The target is a DUF2249 domain-containing protein from Deinococci, possibly a single domain of it. The binding site is a mostly helical surface, with a hydrophobic patch bordered by acidic residues and a proline-rich loop.

Target sequence: MGSRFLDNRGLEPPDPMIRTLEALEGMAPGEVLVIHNDRVPVYLLPQLADAGAEYQVEELPDGSARVRITKGA

Starting nanobody (VHH): QVKLEESGGGLVQAGRSLRLSCAASEHTFSRYLMGWFRQAPGKERESVAVISRNGDYTSYADSVKGRFTISRDNAKKTLYLQMNSLKPEDTAVYYCAAIGLSPGVKRSWGQGTQVTVSS

Folding the sequences together gives this model.
Amino acid sequence: MGSRFLDNRGLEPPDPMIRTLEALEGMAPGEVLVIHNDRVPVYLLPQLADAGAEYQVEELPDGSARVRITKGA
Amino acid sequence: QVKLEESGGGLVQAGRSLRLSCAASEHTFSRYLMGWFRQAPGKERESVAVISRNGDYTSYADSVKGRFTISRDNAKKTLYLQMNSLKPEDTAVYYCAAIGLSPGVKRSWGQGTQVTVSS
Repeated sequence: MGSRFLDNRGLEPPDPMIRTLEALEGMAPGEVLVIHNDRVPVYLLPQLADAGAEYQVEELPDGSARVRITKGA
Repeated sequence: QVKLEESGGGLVQAGRSLRLSCAASEHTFSRYLMGWFRQAPGKERESVAVISRNGDYTSYADSVKGRFTISRDNAKKTLYLQMNSLKPEDTAVYYCAAIGLSPGVKRSWGQGTQVTVSS
């Protein structure tokens, strides 16, 4: 399995951030996690960068966001 | 491994306050986001609060927002939870944990600290 998906919509803080970071802890370098959040997770992004992960953010027309996160290699 | 020790729990009447502490033994404490979690009897462990590495961002479960305050002192390698206006539903074992661990670093849960709130 090359990628994982985590749907964080409808969850209240701090759960979306915690669930995302915990999912990444279980992943091997180079693996991809895609999250779907109610909005762009602006506070998560610096944490991903600090952990050496790469990410791409897609804002959707309904105001939600998808973030494609590649675990650092 | 991040080794953590919770303290500060006890039996208190509803409406009173407690302050929990979480001591880390490792000098890398400041490199981690930290969180408080709790587990009531017969329930799954749930998140309570999270704080960023330097403390400039905090977030809370709705059930505790406005009553609980997470903070940290990186020089003392200590995490805190100030719990005000306690309610019987806050009764649980409280745990601290590092979040977003690096590859090769394993999370360990401590014994926790019991908070019991009587009406």

Numbering runs sequentially along each chain, not by an antibody scheme. At the start, CDR3 covers target Ile18, Leu21, Glu22 and Glu25, while CDR1 and CDR2 meet target Pro14, Met17, Tyr43, Gln47 and Asp50. All structures and binding changes are computed, not measured. Each mutant is built on, and compared with, the incumbent, the best design so far.

## Mutant 1

L33F, Y57R and L101V replace residues touching target Gln47, Met17/Tyr43 and Glu25, respectively; N54S changes one with no consistent contact. The mutant is predicted to bind more weakly. It cannot be placed reliably on the target, so contacts do not explain the loss.

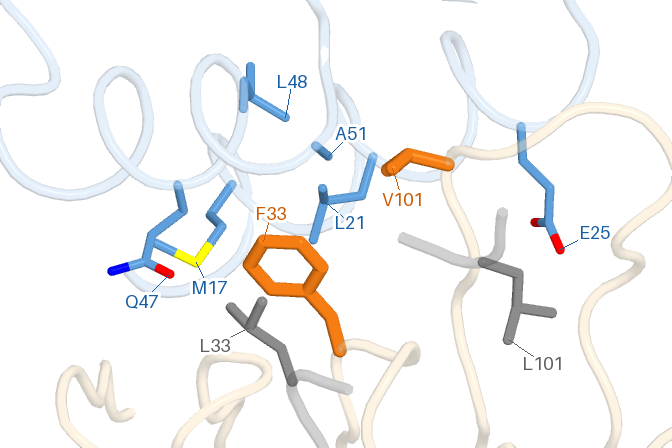
L33F and L101V near target Leu21, Glu25 and Gln47, with old side chains gray, new ones orange and target residues blue. Throughout, dashed lines are the polar contacts of just the one model drawn; some don't hold up in repeat predictions, and the text doesn't count them.

## Mutant 2

S52T alters a serine that grazes target Gln47, and P103L a proline resting on target Lys71. Predicted binding is essentially unchanged, and the incumbent stays. Binder Thr52 packs against Gln47, Leu103 only brushes the target, and Arg107 loses its salt bridge to target Glu25. These contacts may be minor or may offset each other.

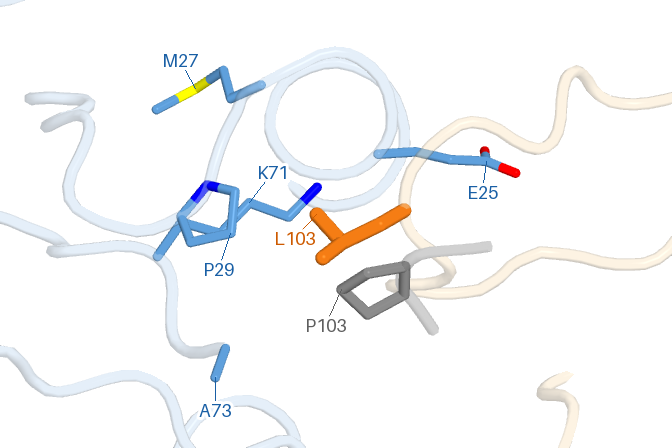
P103L near target Glu25, Lys71 and Ala73.

## Mutant 3

I99N replaces an isoleucine lying against target Ile18 and Leu21, and R107K an arginine salt-bridged to target Glu22 and Glu25. The modelled interaction gets weaker, with no dependable pose. Polar asparagine probably suits the hydrophobic patch poorly, and lysine keeps the charge but offers fewer hydrogen bonds.

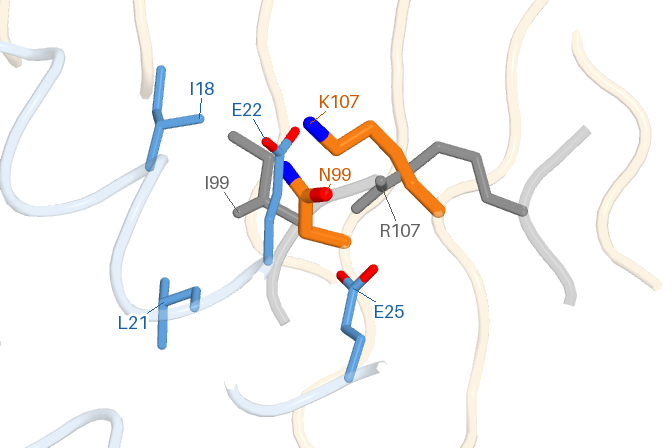
R107K and I99N overlaid on the incumbent's pose, near target Ile18, Leu21, Glu22 and Glu25.

## Mutant 4

L33E and Y57R introduce charges where leucine meets target Gln47 and tyrosine meets target Met17 and Tyr43. This mutant scores below the incumbent. Its placement is uncertain, but the cost of stripping water from charged groups is a plausible cause.

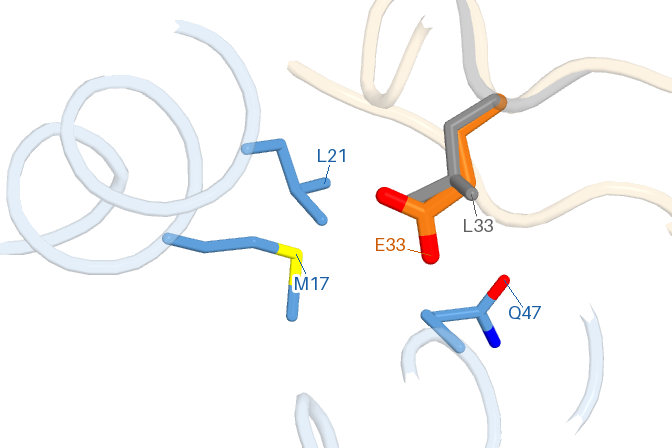
L33E overlaid on the incumbent's pose, near target Met17, Leu21 and Gln47.

## Mutant 5

S52H and R53Y change the serine beside target Gln47 and the arginine paired with target Asp50. G100Q and R107H change a glycine whose backbone hydrogen-bonds to target Glu25 and the arginine bridging target Glu22 and Glu25. Together they are predicted to diminish binding. No clear pose emerges, though losing two positive charges may hurt against this acidic surface.

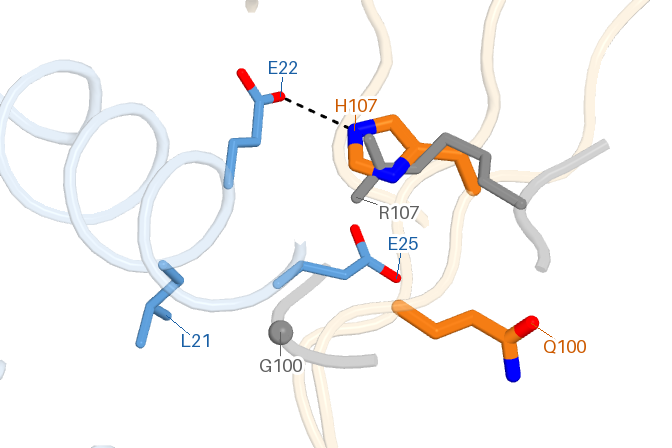
R107H and G100Q near target Leu21, Glu22 and Glu25.

## Mutant 6

R53V and Y57V shorten the side chains that reach target Asp50 and Met17/Tyr43. The mutant is predicted to bind worse. Its geometry is unresolved; valine may be too short to take over either role.

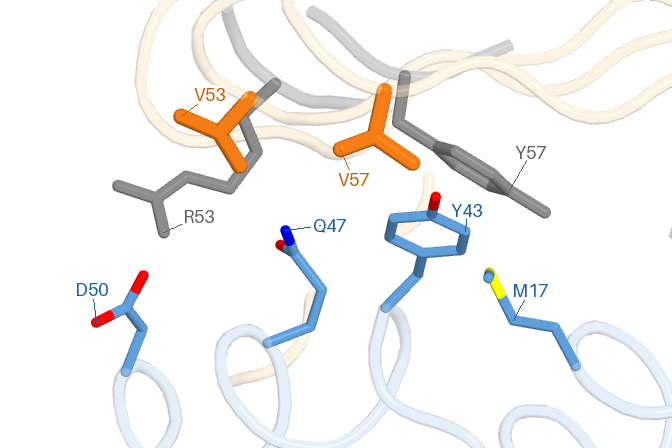
Y57V and R53V near target Met17, Tyr43, Gln47 and Asp50.

## Mutant 7

R53Y and G100Y put tyrosines in place of the partners of target Asp50 and Glu25. The result scores below the incumbent and lacks a trustworthy pose. As in mutant 5, a side chain at binder position 100 might crowd CDR3, but both mutants also carry R53Y.

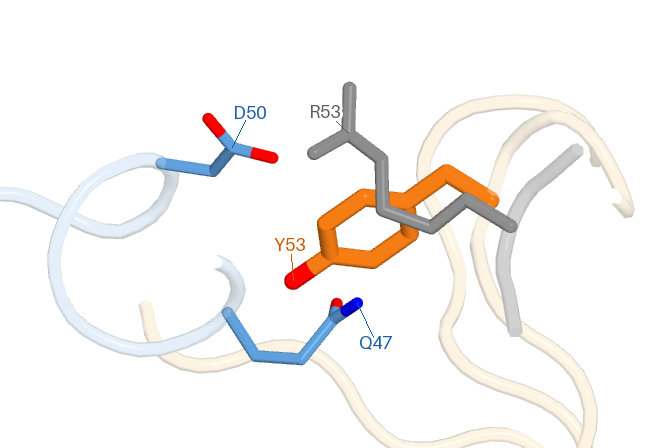
R53Y near target Gln47 and Asp50.

## Mutant 8

S52T and P103L return, beside target Gln47 and Lys71. They accompany R53Q, at the salt bridge to target Asp50, and I99F, over target Ile18 and Leu21. The mutant is predicted to bind far more tightly and becomes the incumbent, carrying all four substitutions forward.

Binder Phe99 covers the same hydrophobic pair, and Gln53 hydrogen-bonds to target Gln47. Binder Leu101 now lies against target Leu24 and Ala51, and binder Ser102 hydrogen-bonds to target Asp50. Binder Leu103 has no lasting contact, Tyr57 leaves target Met17, and binder Arg107 loses its salt bridge to target Glu25. Since S52T with P103L is neutral in mutant 2, the gain likely involves R53Q, I99F or both, perhaps by reseating CDR3.

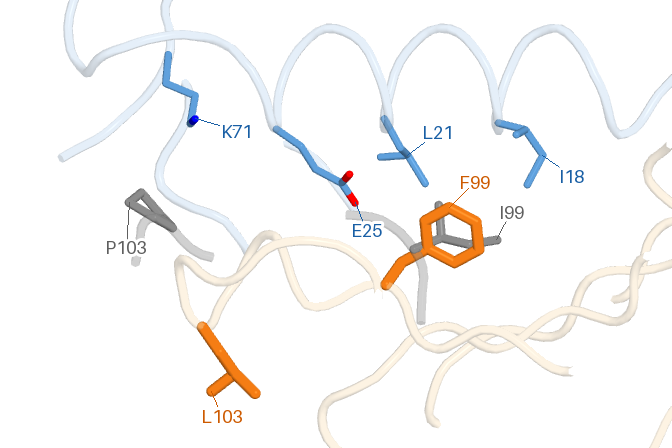
I99F and P103L near target Ile18, Leu21, Glu25 and Lys71.

## Mutant 9

T52N and Q53Y alter two neighbours of target Gln47, S102F the hydrogen-bond partner of target Asp50, and R107W the arginine paired with target Glu22. The modelled interaction gets much weaker. No reliable pose is available, but aromatic rings plausibly fit poorly at these polar contacts.

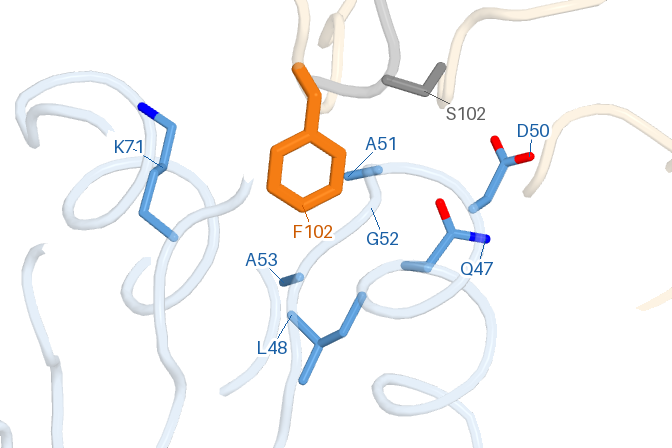
S102F overlaid on the incumbent's pose, near target Gln47, Asp50 and Ala51.

## Mutant 10

Y57I, S59R and L101I replace residues resting on target Tyr43, Pro14 and Leu24/Ala51; K106R changes a lysine that skims target Glu25. The mutant scores far below the incumbent. Its position on the target is uncertain, leaving the cause open.

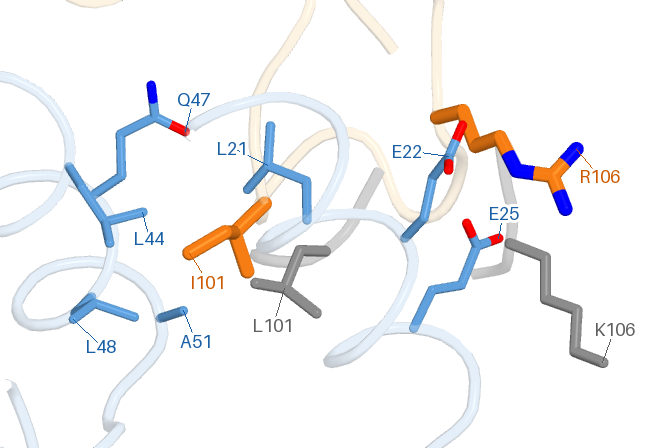
L101I and K106R near target Leu21, Glu22, Glu25 and Ala51.

## Mutant 11

Q53R restores arginine where glutamine hydrogen-bonds to target Gln47, and L101V shortens the leucine on target Leu24 and Ala51. The pair is predicted to diminish binding sharply.

Several starting contacts return: binder Arg53 pairs with target Asp50, while binder Gly100 and Val101 meet target Glu25. Binder Ser102 loses its hold on Asp50. Arginine may compete with the serine for this aspartate, or valine may be too short to anchor the loop.

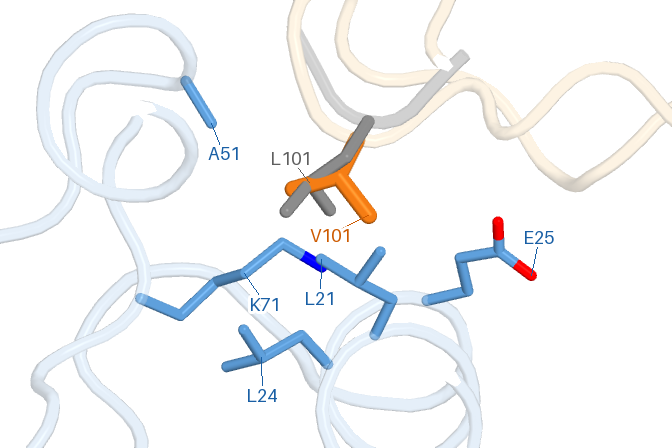
L101V near target Leu24, Glu25 and Ala51.

## Mutant 12

Y57P and F99L remove the rings on target Tyr43 and Ile18/Leu21, while S102R and R107N replace the partners of target Asp50 and Glu22. The mutant is predicted to bind much worse and has no well-defined pose. Disturbing hydrophobic and polar contacts together probably leaves too little support.

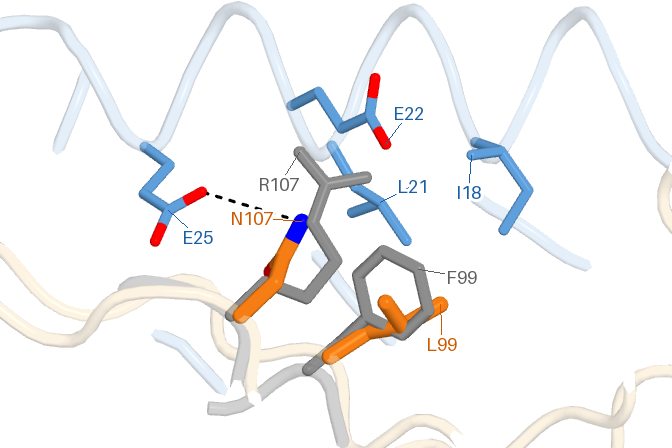
R107N and F99L near target Ile18, Leu21, Glu22 and Glu25.

## Mutant 13

V50I enlarges a valine on target Pro14 and Ile18, and T52V swaps a hydroxyl for a methyl in light contact with target Gln47. The modelled interaction gets stronger, and both substitutions pass into the new incumbent.

Binder Ile50 keeps the valine's contacts and also reaches target Met17, whereas binder Val52 still only grazes Gln47. Fuller hydrophobic packing by Ile50 is the likelier explanation, although neither substitution is tested alone.

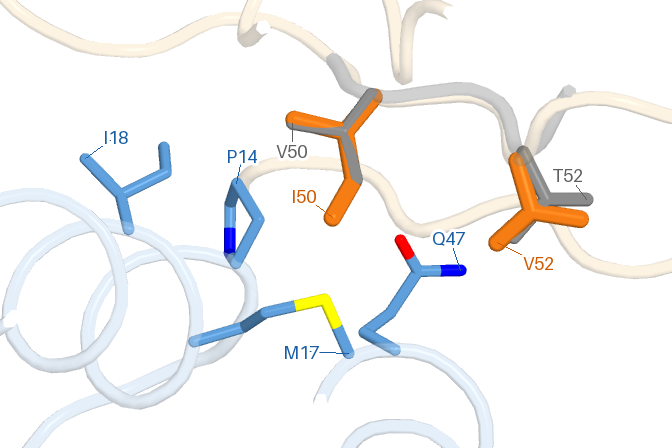
V50I and T52V near target Pro14, Met17, Ile18 and Gln47.

## Mutant 14

L33P replaces a leucine now touching target Leu21 and Gln47, and Y57Q the tyrosine against target Tyr43. This mutant is predicted to bind far more weakly.

The nanobody shifts, bringing its Pro33 onto target Met17 and Ile18 while its Gln57 stays on Tyr43. New hydrogen bonds form, but binder Phe37, Ser47 and Ile50 lose contacts with target Ile18, Asp15 and Met17, respectively. Proline may distort the backbone that positions this face.

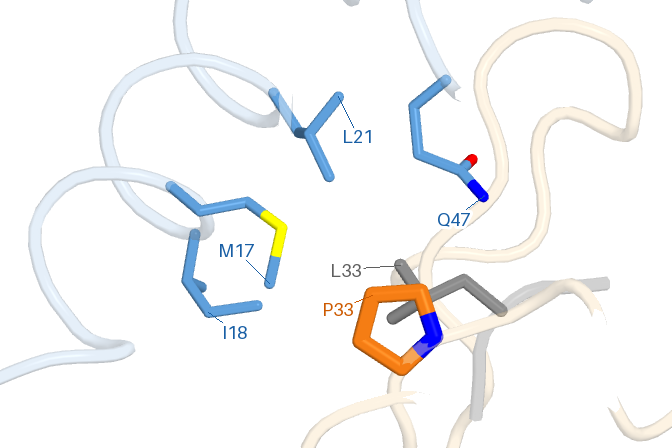
L33P near target Met17, Ile18, Leu21 and Gln47.

## Mutant 15

Y57V and S59G trim the side chains on target Tyr43 and Pro14. The design scores well below the incumbent. Binder Val57 still meets Tyr43, but binder Gly59 has no persistent contact. Losing the aromatic surface, the proline contact or both probably accounts for the drop.

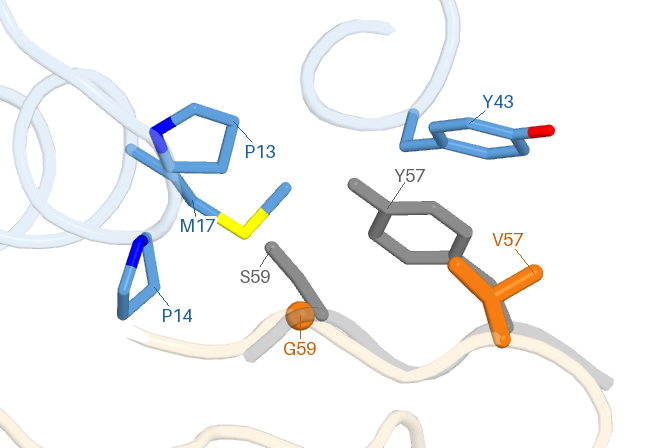
Y57V and S59G near target Pro13, Pro14, Met17 and Tyr43.

## Mutant 16

Y57K replaces the ring against target Tyr43, and R107S the arginine salt-bridged to target Glu22. Predicted binding is much weaker. Binder Lys57 still touches Tyr43, and binder Ser107 keeps a backbone hydrogen bond to target Glu25, but the salt bridge is gone. Binder Ser59 and Ser102 also disengage from target Pro14 and Asp50, suggesting a wider loosening.

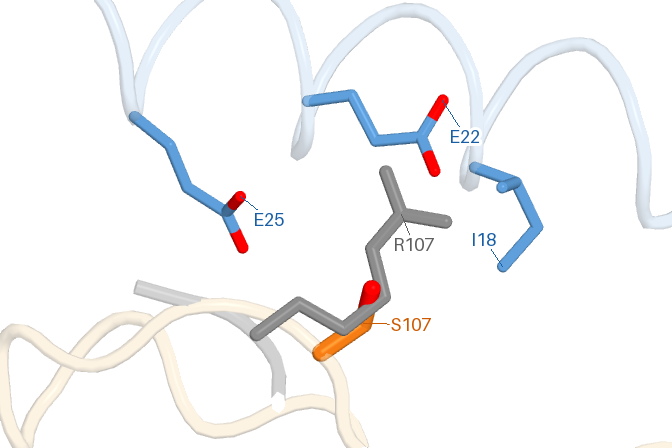
R107S near target Ile18, Glu22 and Glu25.

## Mutant 17

Y57L, S59V, L101M and S102I change the residues on target Tyr43, Pro14, Leu24/Ala51 and Asp50/Ala51, respectively. The set is predicted to diminish binding greatly. Binder Leu57 and Val59 keep their partners, but Met101 trades target Leu24 for Leu21, and binder Ile102 makes no stable contact. Losing the hydroxyl that bonds to Asp50 likely contributes.

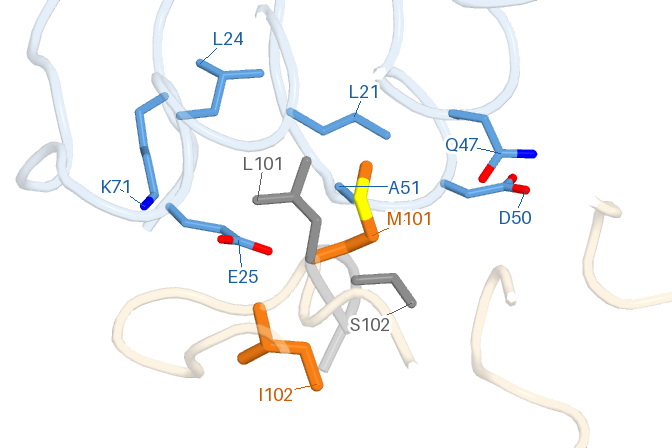
L101M and S102I near target Leu21, Leu24, Asp50 and Ala51.

## Mutant 18

I50L and L101F alter the packing against target Pro14/Met17/Ile18 and Leu24/Ala51, while Q53L and S102G replace the hydrogen-bond partners of target Gln47 and Asp50. The modelled interaction gets far weaker. Binder Leu50 retains its contacts and Phe101 touches more of the target, but both hydrogen bonds vanish and binder Leu33 leaves Gln47. Added hydrophobic contact apparently does not make up for these losses.

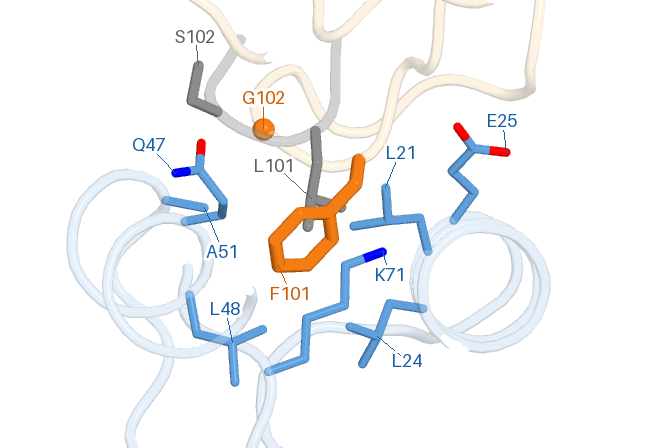
L101F and S102G near target Leu21, Leu24, Leu48 and Ala51.

## Mutant 19

L33Y and L101W enlarge the leucines on target Leu21/Gln47 and Leu24/Ala51. Q53I replaces the glutamine bonded to target Gln47, and F99I restores isoleucine over target Ile18 and Leu21. The mutant scores far below the incumbent. It cannot be positioned with confidence, so crowding by the new rings is only a possibility.

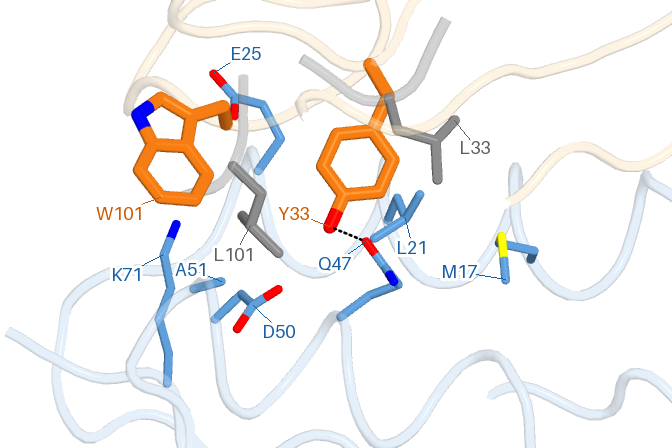
L101W and L33Y near target Leu21, Glu25, Gln47 and Ala51.

## The resulting design

Mutant 13 is the best overall and is predicted to bind far better than the starting nanobody. It carries V50I, S52V, R53Q, I99F and P103L.

Final sequence: QVKLEESGGGLVQAGRSLRLSCAASEHTFSRYLMGWFRQAPGKERESVAIIVQNGDYTSYADSVKGRFTISRDNAKKTLYLQMNSLKPEDTAVYYCAAFGLSLGVKRSWGQGTQVTVSS

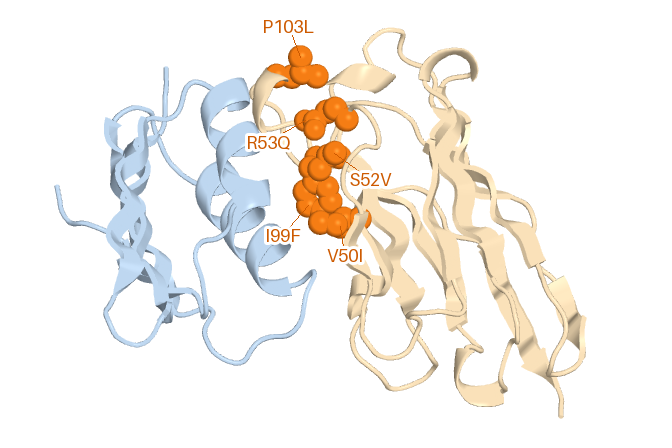
The final complex, with the target pale blue, the binder pale orange and side chains that differ from the start as orange spheres.

## What the target wants from a binder

Because substitutions always come in groups, preferences at single positions are inferences. The predictions favor close hydrophobic cover of the central patch: binder Ile50 on target Pro14, Met17 and Ile18; binder Phe99 on target Ile18 and Leu21; and binder Leu101 on target Leu24 and Ala51. Binder Leu33 and Phe37 complete this cover, and binder Tyr57 sets a ring against target Tyr43.

Around the patch, they favor polar side chains: binder Gln53, Ser102 and Ser47 hydrogen-bond to target Gln47, Asp50 and Asp15, respectively. Binder Arg107 pairs with target Glu22, and binder Ser59 rests on target Pro14. Not every acid needs a positive partner, since the best design lacks the starting salt bridges to target Asp50 and Glu25. Binder positions 52 and 103 appear peripheral.

The predictions disfavor designs that replace binder Tyr57 or Arg107, remove the hydroxyl of binder Ser102, or exchange the binder's leucines at 33 and 101. They favor modest hydrophobic enlargement at binder positions 50 and 99, with the surrounding polar contacts kept intact.